The target was a putative zinc-binding protein from Colwelliaceae.

Target sequence: MKNNKPLVFSCSGCSHLATMANDIALTLDSDGIAEMSCISWLMAASDEKIKAKCLGRKVILIEGCGDSCSQDCLIKAGVNIDAHFNISDLGFIARSASDGSLQENSIAMAHVYAELSRLGLSTT

Starting antibody Fv, numbered sequentially along each chain: VH: QVQLQQSGAELMNPGASVKISCKSTGYSINDGPFEWVKQRPGHGLEWMGEIFLKFGYTNHNEKFKGKAIFTADASSNTAYMELSSLTSEDSAVYYCARPINENGKPKFYWGQGTLVTVSA VL: DVLMTQTPLSLPVSLGDQASISCRSSQTFKKSNRSNSLEWYLQKPGQSPKLLIYKISTRASGVPDRVSGSGSGTDFTLKISRVEAEDLGVYYCFQTYGLRATFGGGTKLEIK

The predicted pose of the binder on its target:
């Protein structure tokens, strides 16, 4: 066994982009590609606990907008982020969570999955 | 091992359509997207678009929207690209390619290319 | 879409020279984005392209140490410290930062 599964953290916001980021993280976990960690745990945990959880693991961060709270927590704990996706970089405009579309969700998921393969972070 | 085997060269009349196949072995069609790339003689590489069957997703370089159609067949593990209304500007080598992660190392596998020649 | 502008278009060298190829993007790659979606490819005559560099600066398997990538923001560089015959061909940068990937125009590395 050469690598443990990556850990994936998602966005904490309420926009449909945050919902998309969370959906992607859940799908990565369901597919066995990554282990999703709870965002509420990340926001509450000490730097020492965050570092211990991430030790020896690749870290994926998926954000829905410019909110950097999850990134800031990881950086403060001294954790390297191996892949960082911001869904708003894909040209989507943030709207309420009820305004999301299945097509936009599929586009974002396909992009993240393809990029993880290019980065050497997805497994079969 | 991963291999992408493309269909053979095509000599076509203007206005016709052509369908190019790209058979993948080693990894499922659902494990990643198939990318399509055009290269005209004496020109650079041009990204045409992609299909990722797992997500029901296709995406095109805007230049090729309406020109190229991407499909895939999971049972044969084969991706297809159909070019319509052929003109001399469509004469090119067409590549399929896949990004694949192998044991933490990314590999980008390319087909051998399919030459399409459209008579003037 | 993100446009990639490559310079020079042709780079004649002598064997053993250092070669430097530039690629500039129309959009800034964010500093906080650790995934950094920029790659370099080499295509030799009659062959399919081969991945050299991914993540701006990480060498793909089998790529010698004399090949390196660097850059940030809008400016990216591929360097070959001592050009050998197997380095000759056309180099392309390639971005997947946005939804629609794009290649640079290519740089032909050739003998003077």
């Amino acid at each position: 066994m050469k690598n443990n599964k990556p850990l994936v953290f998602s966005c904490s916001g309420c926009s449909h982009l945050a919902t998309m980021a969370n959906d992607i993280a859940l799908t990565l976990d369901s597919d066995g590609i990554a282990e999703m960690s709870c965002i509420s745990w990340l926001m509450a945990a000490s730097d020492e606990k965050i570092k211990a959880k991430c030790l020896g693991r690749k870290v994926i961060l998926i954000e829905g907008c410019g909110d950097s709270c999850s990134q800031d927590c990881l950086i403060k704990a001294g954790v390297n982020i191996d892949a960082h996706f911001n869904i708003s970089d894909l040209g989507f405009i943030a709207r309420s969570a009820s305004d999301g579309s299945l097509q936009e969700n599929s586009i974002a998921m396909a992009h993240v999955y393809a990029e993880l393969s290019r980065l050497g972070l997805s497994t079969t | 091992q991963v291999q992408l085997q493309q269909s053979g060269a095509e000599l076509m009349n203007p206005g016709a359509s052509v369908k190019i196949s790209c058979k993948s072995t080693g990894y499922s069609i659902n494990d990643g997207p198939f990318e399509w790339v055009k290269q005209r003689p004496g020109h650079g590489l041009e990204w045409m678009g992609e299909i990722f069957l797992k997500f029901g997703y296709t995406n095109h370089n805007e230049k090729f929207k309406g020109k190229a159609i991407f499909t895939a067949d999971a049972s044969s593990n084969t991706a297809y690209m159909e070019l319509s209304s052929l003109t001399s500007e469509d004469s090119a080598v067409y590549y399929c390619a896949r990004p694949i992660n192998e044991n933490g190392k990314p590999k980008f596998y390319w087909g051998q290319g399919t030459l399409v020649t459209v008579s003037a | 879409d993100v446009l990639m502008t490559q310079t020079p278009l042709s780079l004649p060298v002598s064997l053993g020279d250092q070669a430097s190829i530039s690629c500039r993007s129309s959009q800034t790659f964010k500093k906080s984005n650790r995934s950094n979606s920029l790659e370099w490819y080499l295509q030799k005559p009659g062959q399919s392209p081969k991945l050299l560099i991914y993540k701006i600066s990480t060498r793909a398997s089998g790529v010698p140490d004399r090949v390196s990538g660097s850059g940030s923001g809008t400016d990216f560089t591929l360097k070959i410290s001592r050009v050998e015959a197997e380095d000759l061909g056309v180099y392309y940068c390639f971005q997947t930062y946005g939804l629609r990937a794009t290649f640079g125009g290519g740089t032909k590395l050739e003998i003077k």

All structures and binding outcomes were computed predictions, not measurements.

## Design 1

For the heavy F55D and G104V variant, predicted binding strength fell sharply from the starting design. No reliable pose emerged. Heavy F55 in CDR-H2 had packed against target M109, A110 and Y113, a largely nonpolar helical patch that probably suited aspartate poorly, although G104V may have contributed.

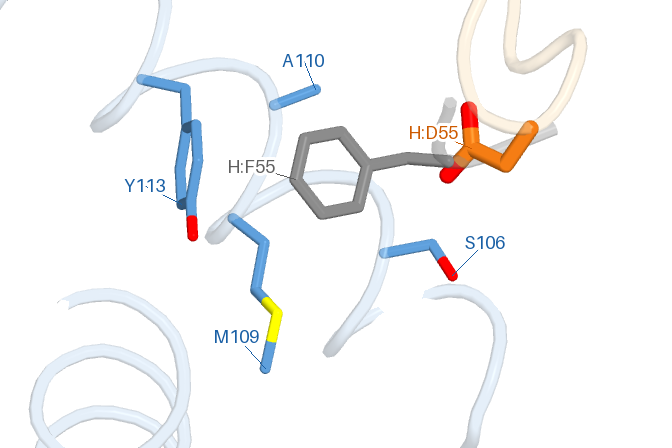
Heavy F55D laid onto the earlier pose near target M109, A110 and Y113, with the old side chain gray, the new orange and target residues blue. Only one of the repeated predictions is pictured each time, with dashes for its possible hydrogen bonds; a bond that most other predictions lack is treated as absent in the text.

## Design 2

With light Y54W, T96S and Y97R applied, predicted binding was greatly reduced. The complex could not be modelled confidently. Light T96 in CDR-L3 had hydrogen-bonded to target E115 and rested against R118, whereas both tyrosines had been peripheral. Losing the threonine methyl or adding charge may have disturbed this site.

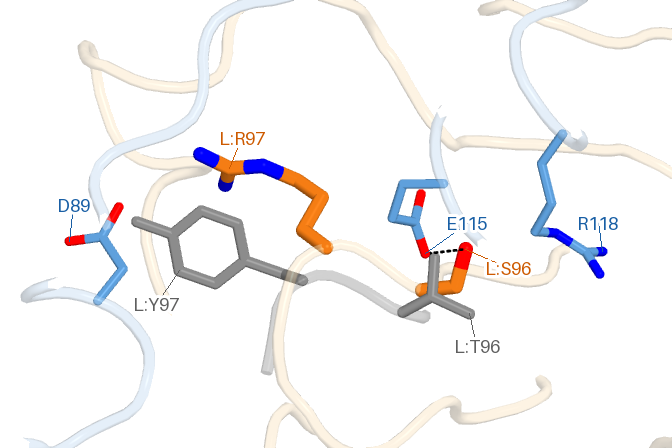
Light T96S and Y97R with target D89, E115 and R118.

## Design 3

Given heavy P99W and N101Y, the variant was expected to fall short of the working design. In CDR-H3, heavy Y101 lost asparagine's hydrogen bond to the target S122 backbone. Heavy W99 still met target R118, but heavy P106 and F108 no longer did, suggesting that the larger rings crowded the loop.

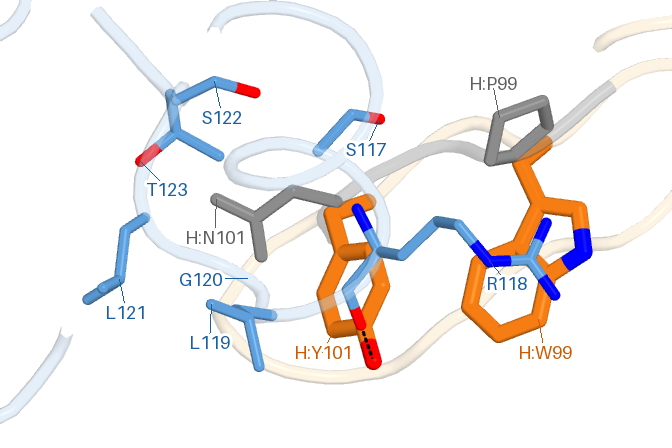
Heavy P99W and N101Y with target S117 through T123.

## Design 4

Swapping in heavy F52Y, heavy Y57W and light L99V left a weaker predicted binder. Heavy Y52 added target A114 to its contacts, and heavy W57 kept I107 and A110. The shorter light V99 retained target L90 and I107 but lost H111, a possible cause of the decline.

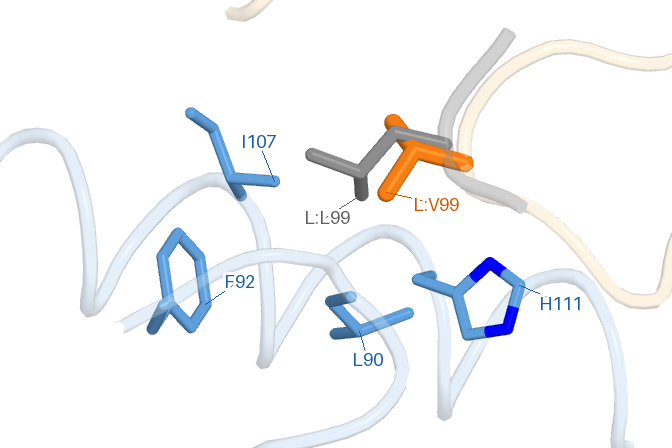
Light L99V with target L90, F92, I107 and H111.

## Design 5

For the heavy F52Y and K54N variant, modelled binding strength decreased. Heavy Y52 again reached target A114. The short, neutral heavy N54 lost both lysine's salt bridge to target D31 and its packing on Y113. This plausibly explained the result, though F52Y was never tested alone.

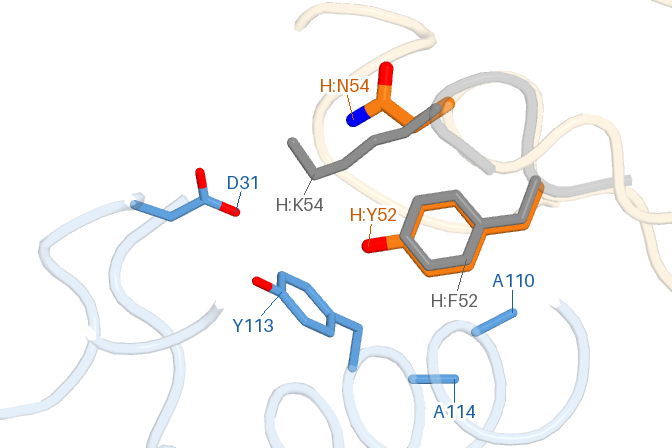
Heavy F52Y and K54N with target D31, A110, Y113 and A114.

## Design 6

With heavy P106K and light K30R applied, computed binding was much weaker. No dependable pose was found. Heavy P106 had lain against target R118 and G120, where lysine may have loosened the loop and repelled the arginine. Light K30R preserved the charge that had paired with target D89.

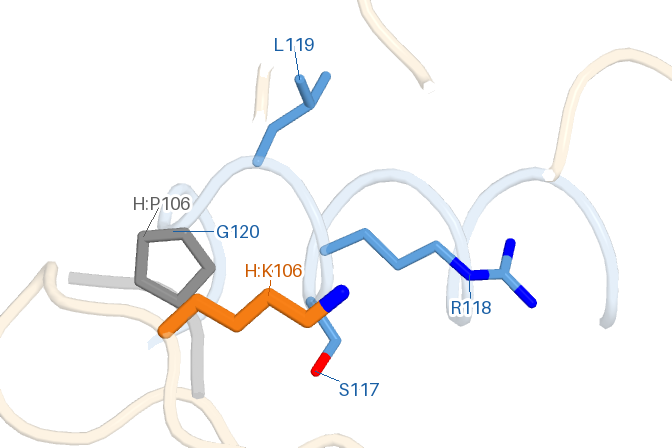
Heavy P106K with target S117 through G120.

## Design 7

Given heavy K54R, heavy P99T and light K30P, the variant was expected to surpass the working design, and it was carried forward. Heavy R54 kept the salt bridge to target D31. Where proline had only packed on target R118, heavy T99 contacted and hydrogen-bonded to both S117 and R118, using its backbone for S117. These gains may have outweighed the loss of the light K30 salt bridge to target D89 and the heavy N101 bond to target S122.

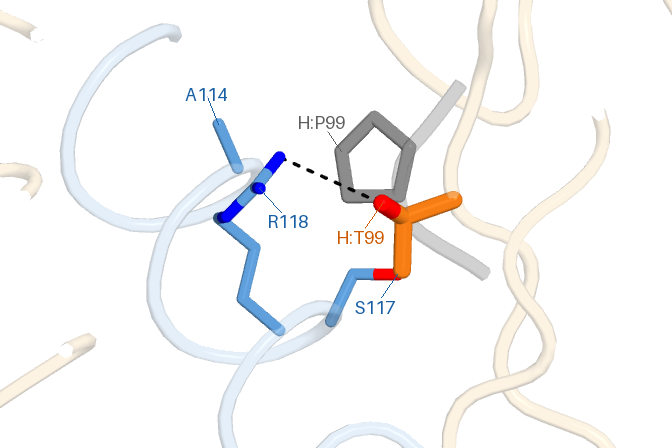
Heavy P99T with target A114, S117 and R118.

## Design 8

Swapping in heavy P106E and light S35Q lowered predicted affinity. Despite its complementary charge, heavy E106 only grazed target R118, and light Q35 made no persistent contact. Heavy F108 also left target R118, and light S37 lost its hydrogen bond to target E115, suggesting a wider loosening.

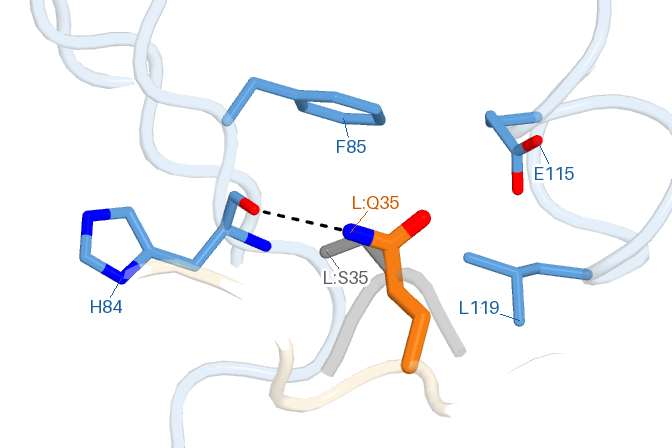
Light S35Q with target H84, F85, E115 and L119.

## Design 9

For the heavy P33F, light R34H and light L99M variant, predicted binding strength dropped steeply. Its placement was uncertain. Heavy P33 had sat against target A114, perhaps leaving no room for phenylalanine. The light edits also altered residues touching target H84 and the L90, I107 and H111 patch, so no single cause stood out.

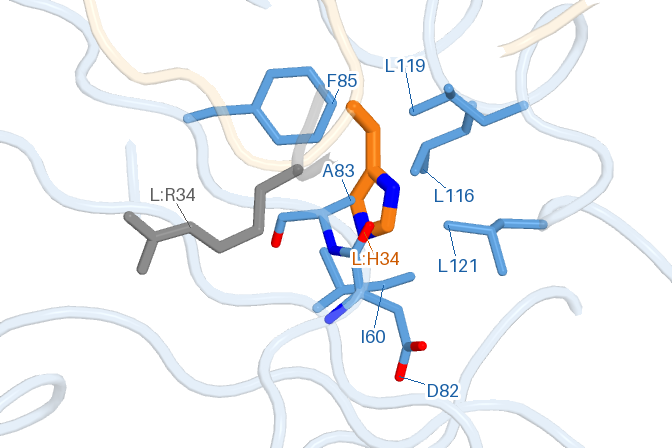
Light R34H laid onto the earlier pose near target D82, A83, F85 and L119.

## Design 10

With heavy G104D and light K31G applied, predicted binding was enhanced, and this became the working design. The contacts did not explain the gain. Heavy D104 only brushed target G120 and T123, losing glycine's backbone hydrogen bond to T123, and light position 31 made no lasting contact before or after.

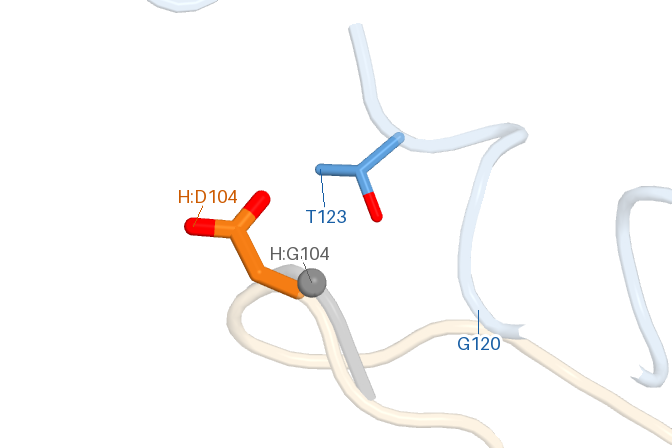
Heavy G104D with target G120 and T123.

## Design 11

Given heavy P33F, I100Y and N101Q, the variant was expected to fall far short of the working design. As with the earlier P33F variant, no credible pose formed, consistent with crowding at target A114. The longer heavy Q101 may also have disrupted asparagine's packing on target S117 and G120 and its hydrogen bond to S122.

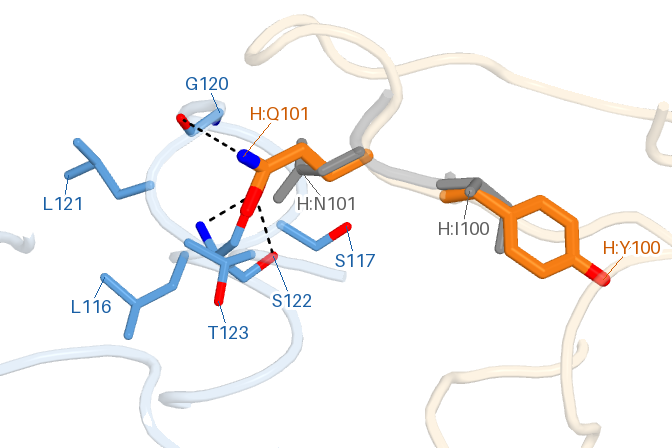
Heavy I100Y and N101Q with target S117, G120, S122 and T123.

## Design 12

Swapping in heavy N101S and P106E left a far weaker predicted binder. Heavy S101 lost the hydrogen bond to target S122 and only skimmed that loop, perhaps being too small to fill the site. Heavy E106 touched target R118 without a salt bridge, and heavy F108 again lost contact with R118.

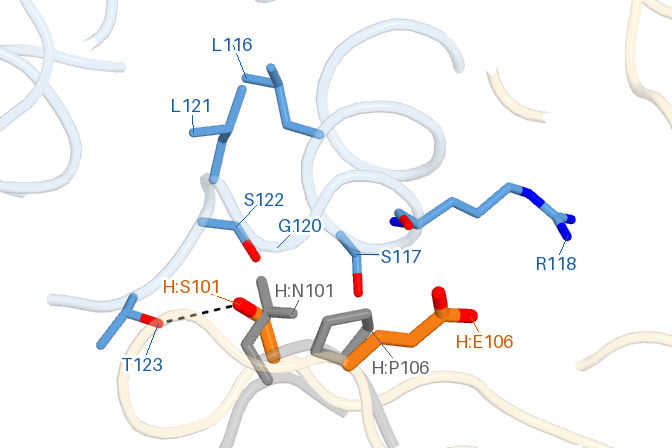
Heavy N101S and P106E with target S117, R118, G120 and S122.

## Design 13

For the heavy T99V and N101T variant, predicted binding strength grew, and both edits were retained. Heavy V99 lost the backbone hydrogen bond to target S117 but packed on S117 and R118. Heavy T101 hydrogen-bonded to the target S117 and S122 backbones and the S122 side chain, while contacting G120 and T123. Heavy D104 also gained a bond to target T123. Threonine's compact, branched shape probably positioned its hydroxyl well for this loop.

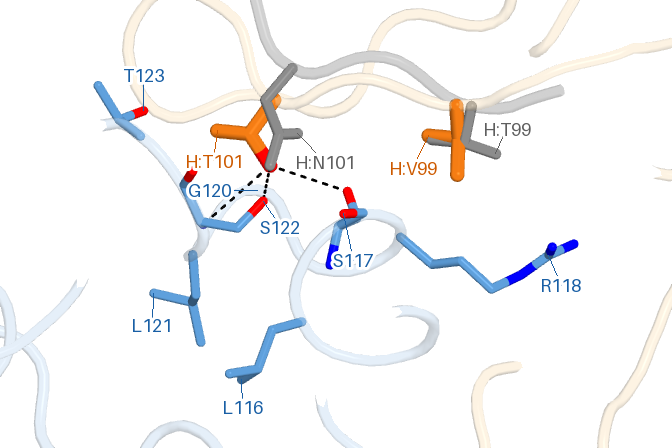
Heavy T99V and N101T with target S117, R118, G120, S122 and T123.

## Design 14

With heavy E35D, N103S and P106F applied, modelled binding was severely reduced. The pose was unresolved. Heavy E35 had formed a salt bridge with target R118, which the shorter aspartate may have failed to reach. P106F placed a bulky ring beside the same arginine, while heavy N103 had hardly touched the target.

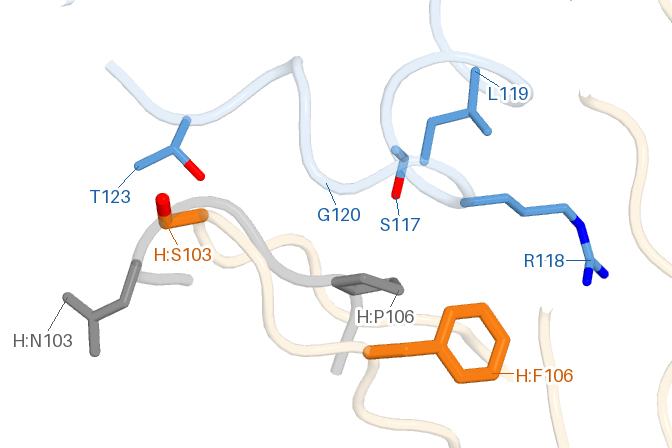
Heavy N103S and P106F with target R118, G120 and T123.

## Design 15

Given heavy G56D and V99T, the variant was expected to roughly equal the working design, which was kept. Heavy position 56 remained without stable contacts, and heavy T99 packed on target S117 and R118 as valine had. The similar shapes seemed interchangeable, hinting that N101T had contributed more to the gain in design 13.

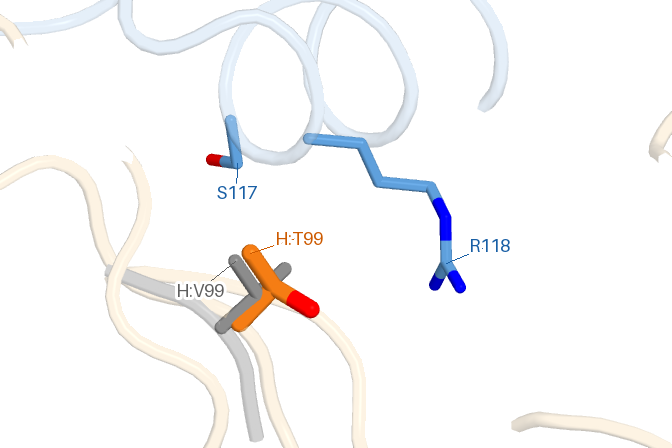
Heavy V99T with target S117 and R118.

## Design 16

Swapping in heavy F52L and light K55I weakened predicted binding. Heavy L52 kept target A110 but lost the aromatic contact with Y113. Light I55 still packed on target L119 but lacked lysine's hydrogen bond to the D82 backbone. Bonds to target T123 and H84 also disappeared, and either edit could have been responsible.

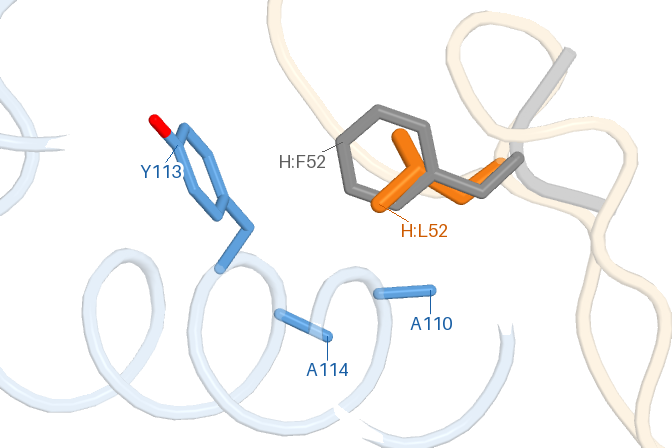
Heavy F52L with target A110, Y113 and A114.

## Final design

Design 13 was the best overall, with a confidently modelled interface and far stronger predicted binding than the start. It carried heavy K54R, P99V, N101T and G104D, and light K30P and K31G.

Final sequence: VH: QVQLQQSGAELMNPGASVKISCKSTGYSINDGPFEWVKQRPGHGLEWMGEIFLRFGYTNHNEKFKGKAIFTADASSNTAYMELSSLTSEDSAVYYCARVITENDKPKFYWGQGTLVTVSA VL: DVLMTQTPLSLPVSLGDQASISCRSSQTFPGSNRSNSLEWYLQKPGQSPKLLIYKISTRASGVPDRVSGSGSGTDFTLKISRVEAEDLGVYYCFQTYGLRATFGGGTKLEIK

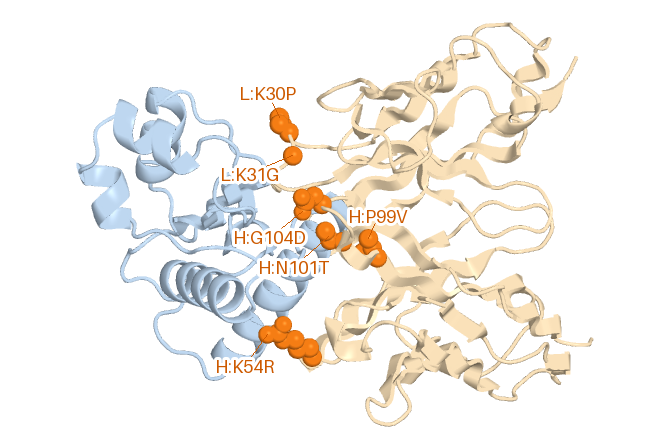
The final complex, with the target pale blue, the binder pale orange and side chains differing from the start as orange spheres.

The predictions favored enclosing target R118 with acidic heavy E35 and light E39, supported by packing from heavy P106, heavy F108 and light F94. Along the same target helix, they favored aromatics at heavy 52, 55 and 57 against I107, M109, A110 and Y113, leucine at light 99 against I107 and H111, and hydroxyls at light 37 and 96 for E115. Long basic side chains suited heavy 54, opposite target D31, and light 55, near the target D82 backbone. Valine or threonine suited heavy 99, and threonine at heavy 101 best matched the target S117 to T123 segment.

Although edits were always combined, the predictions argued against replacing the prolines at heavy 33 and 106, placing bulky rings at heavy 99 and 101, removing aromatics from CDR-H2, or shortening the residues paired with target R118 and D31.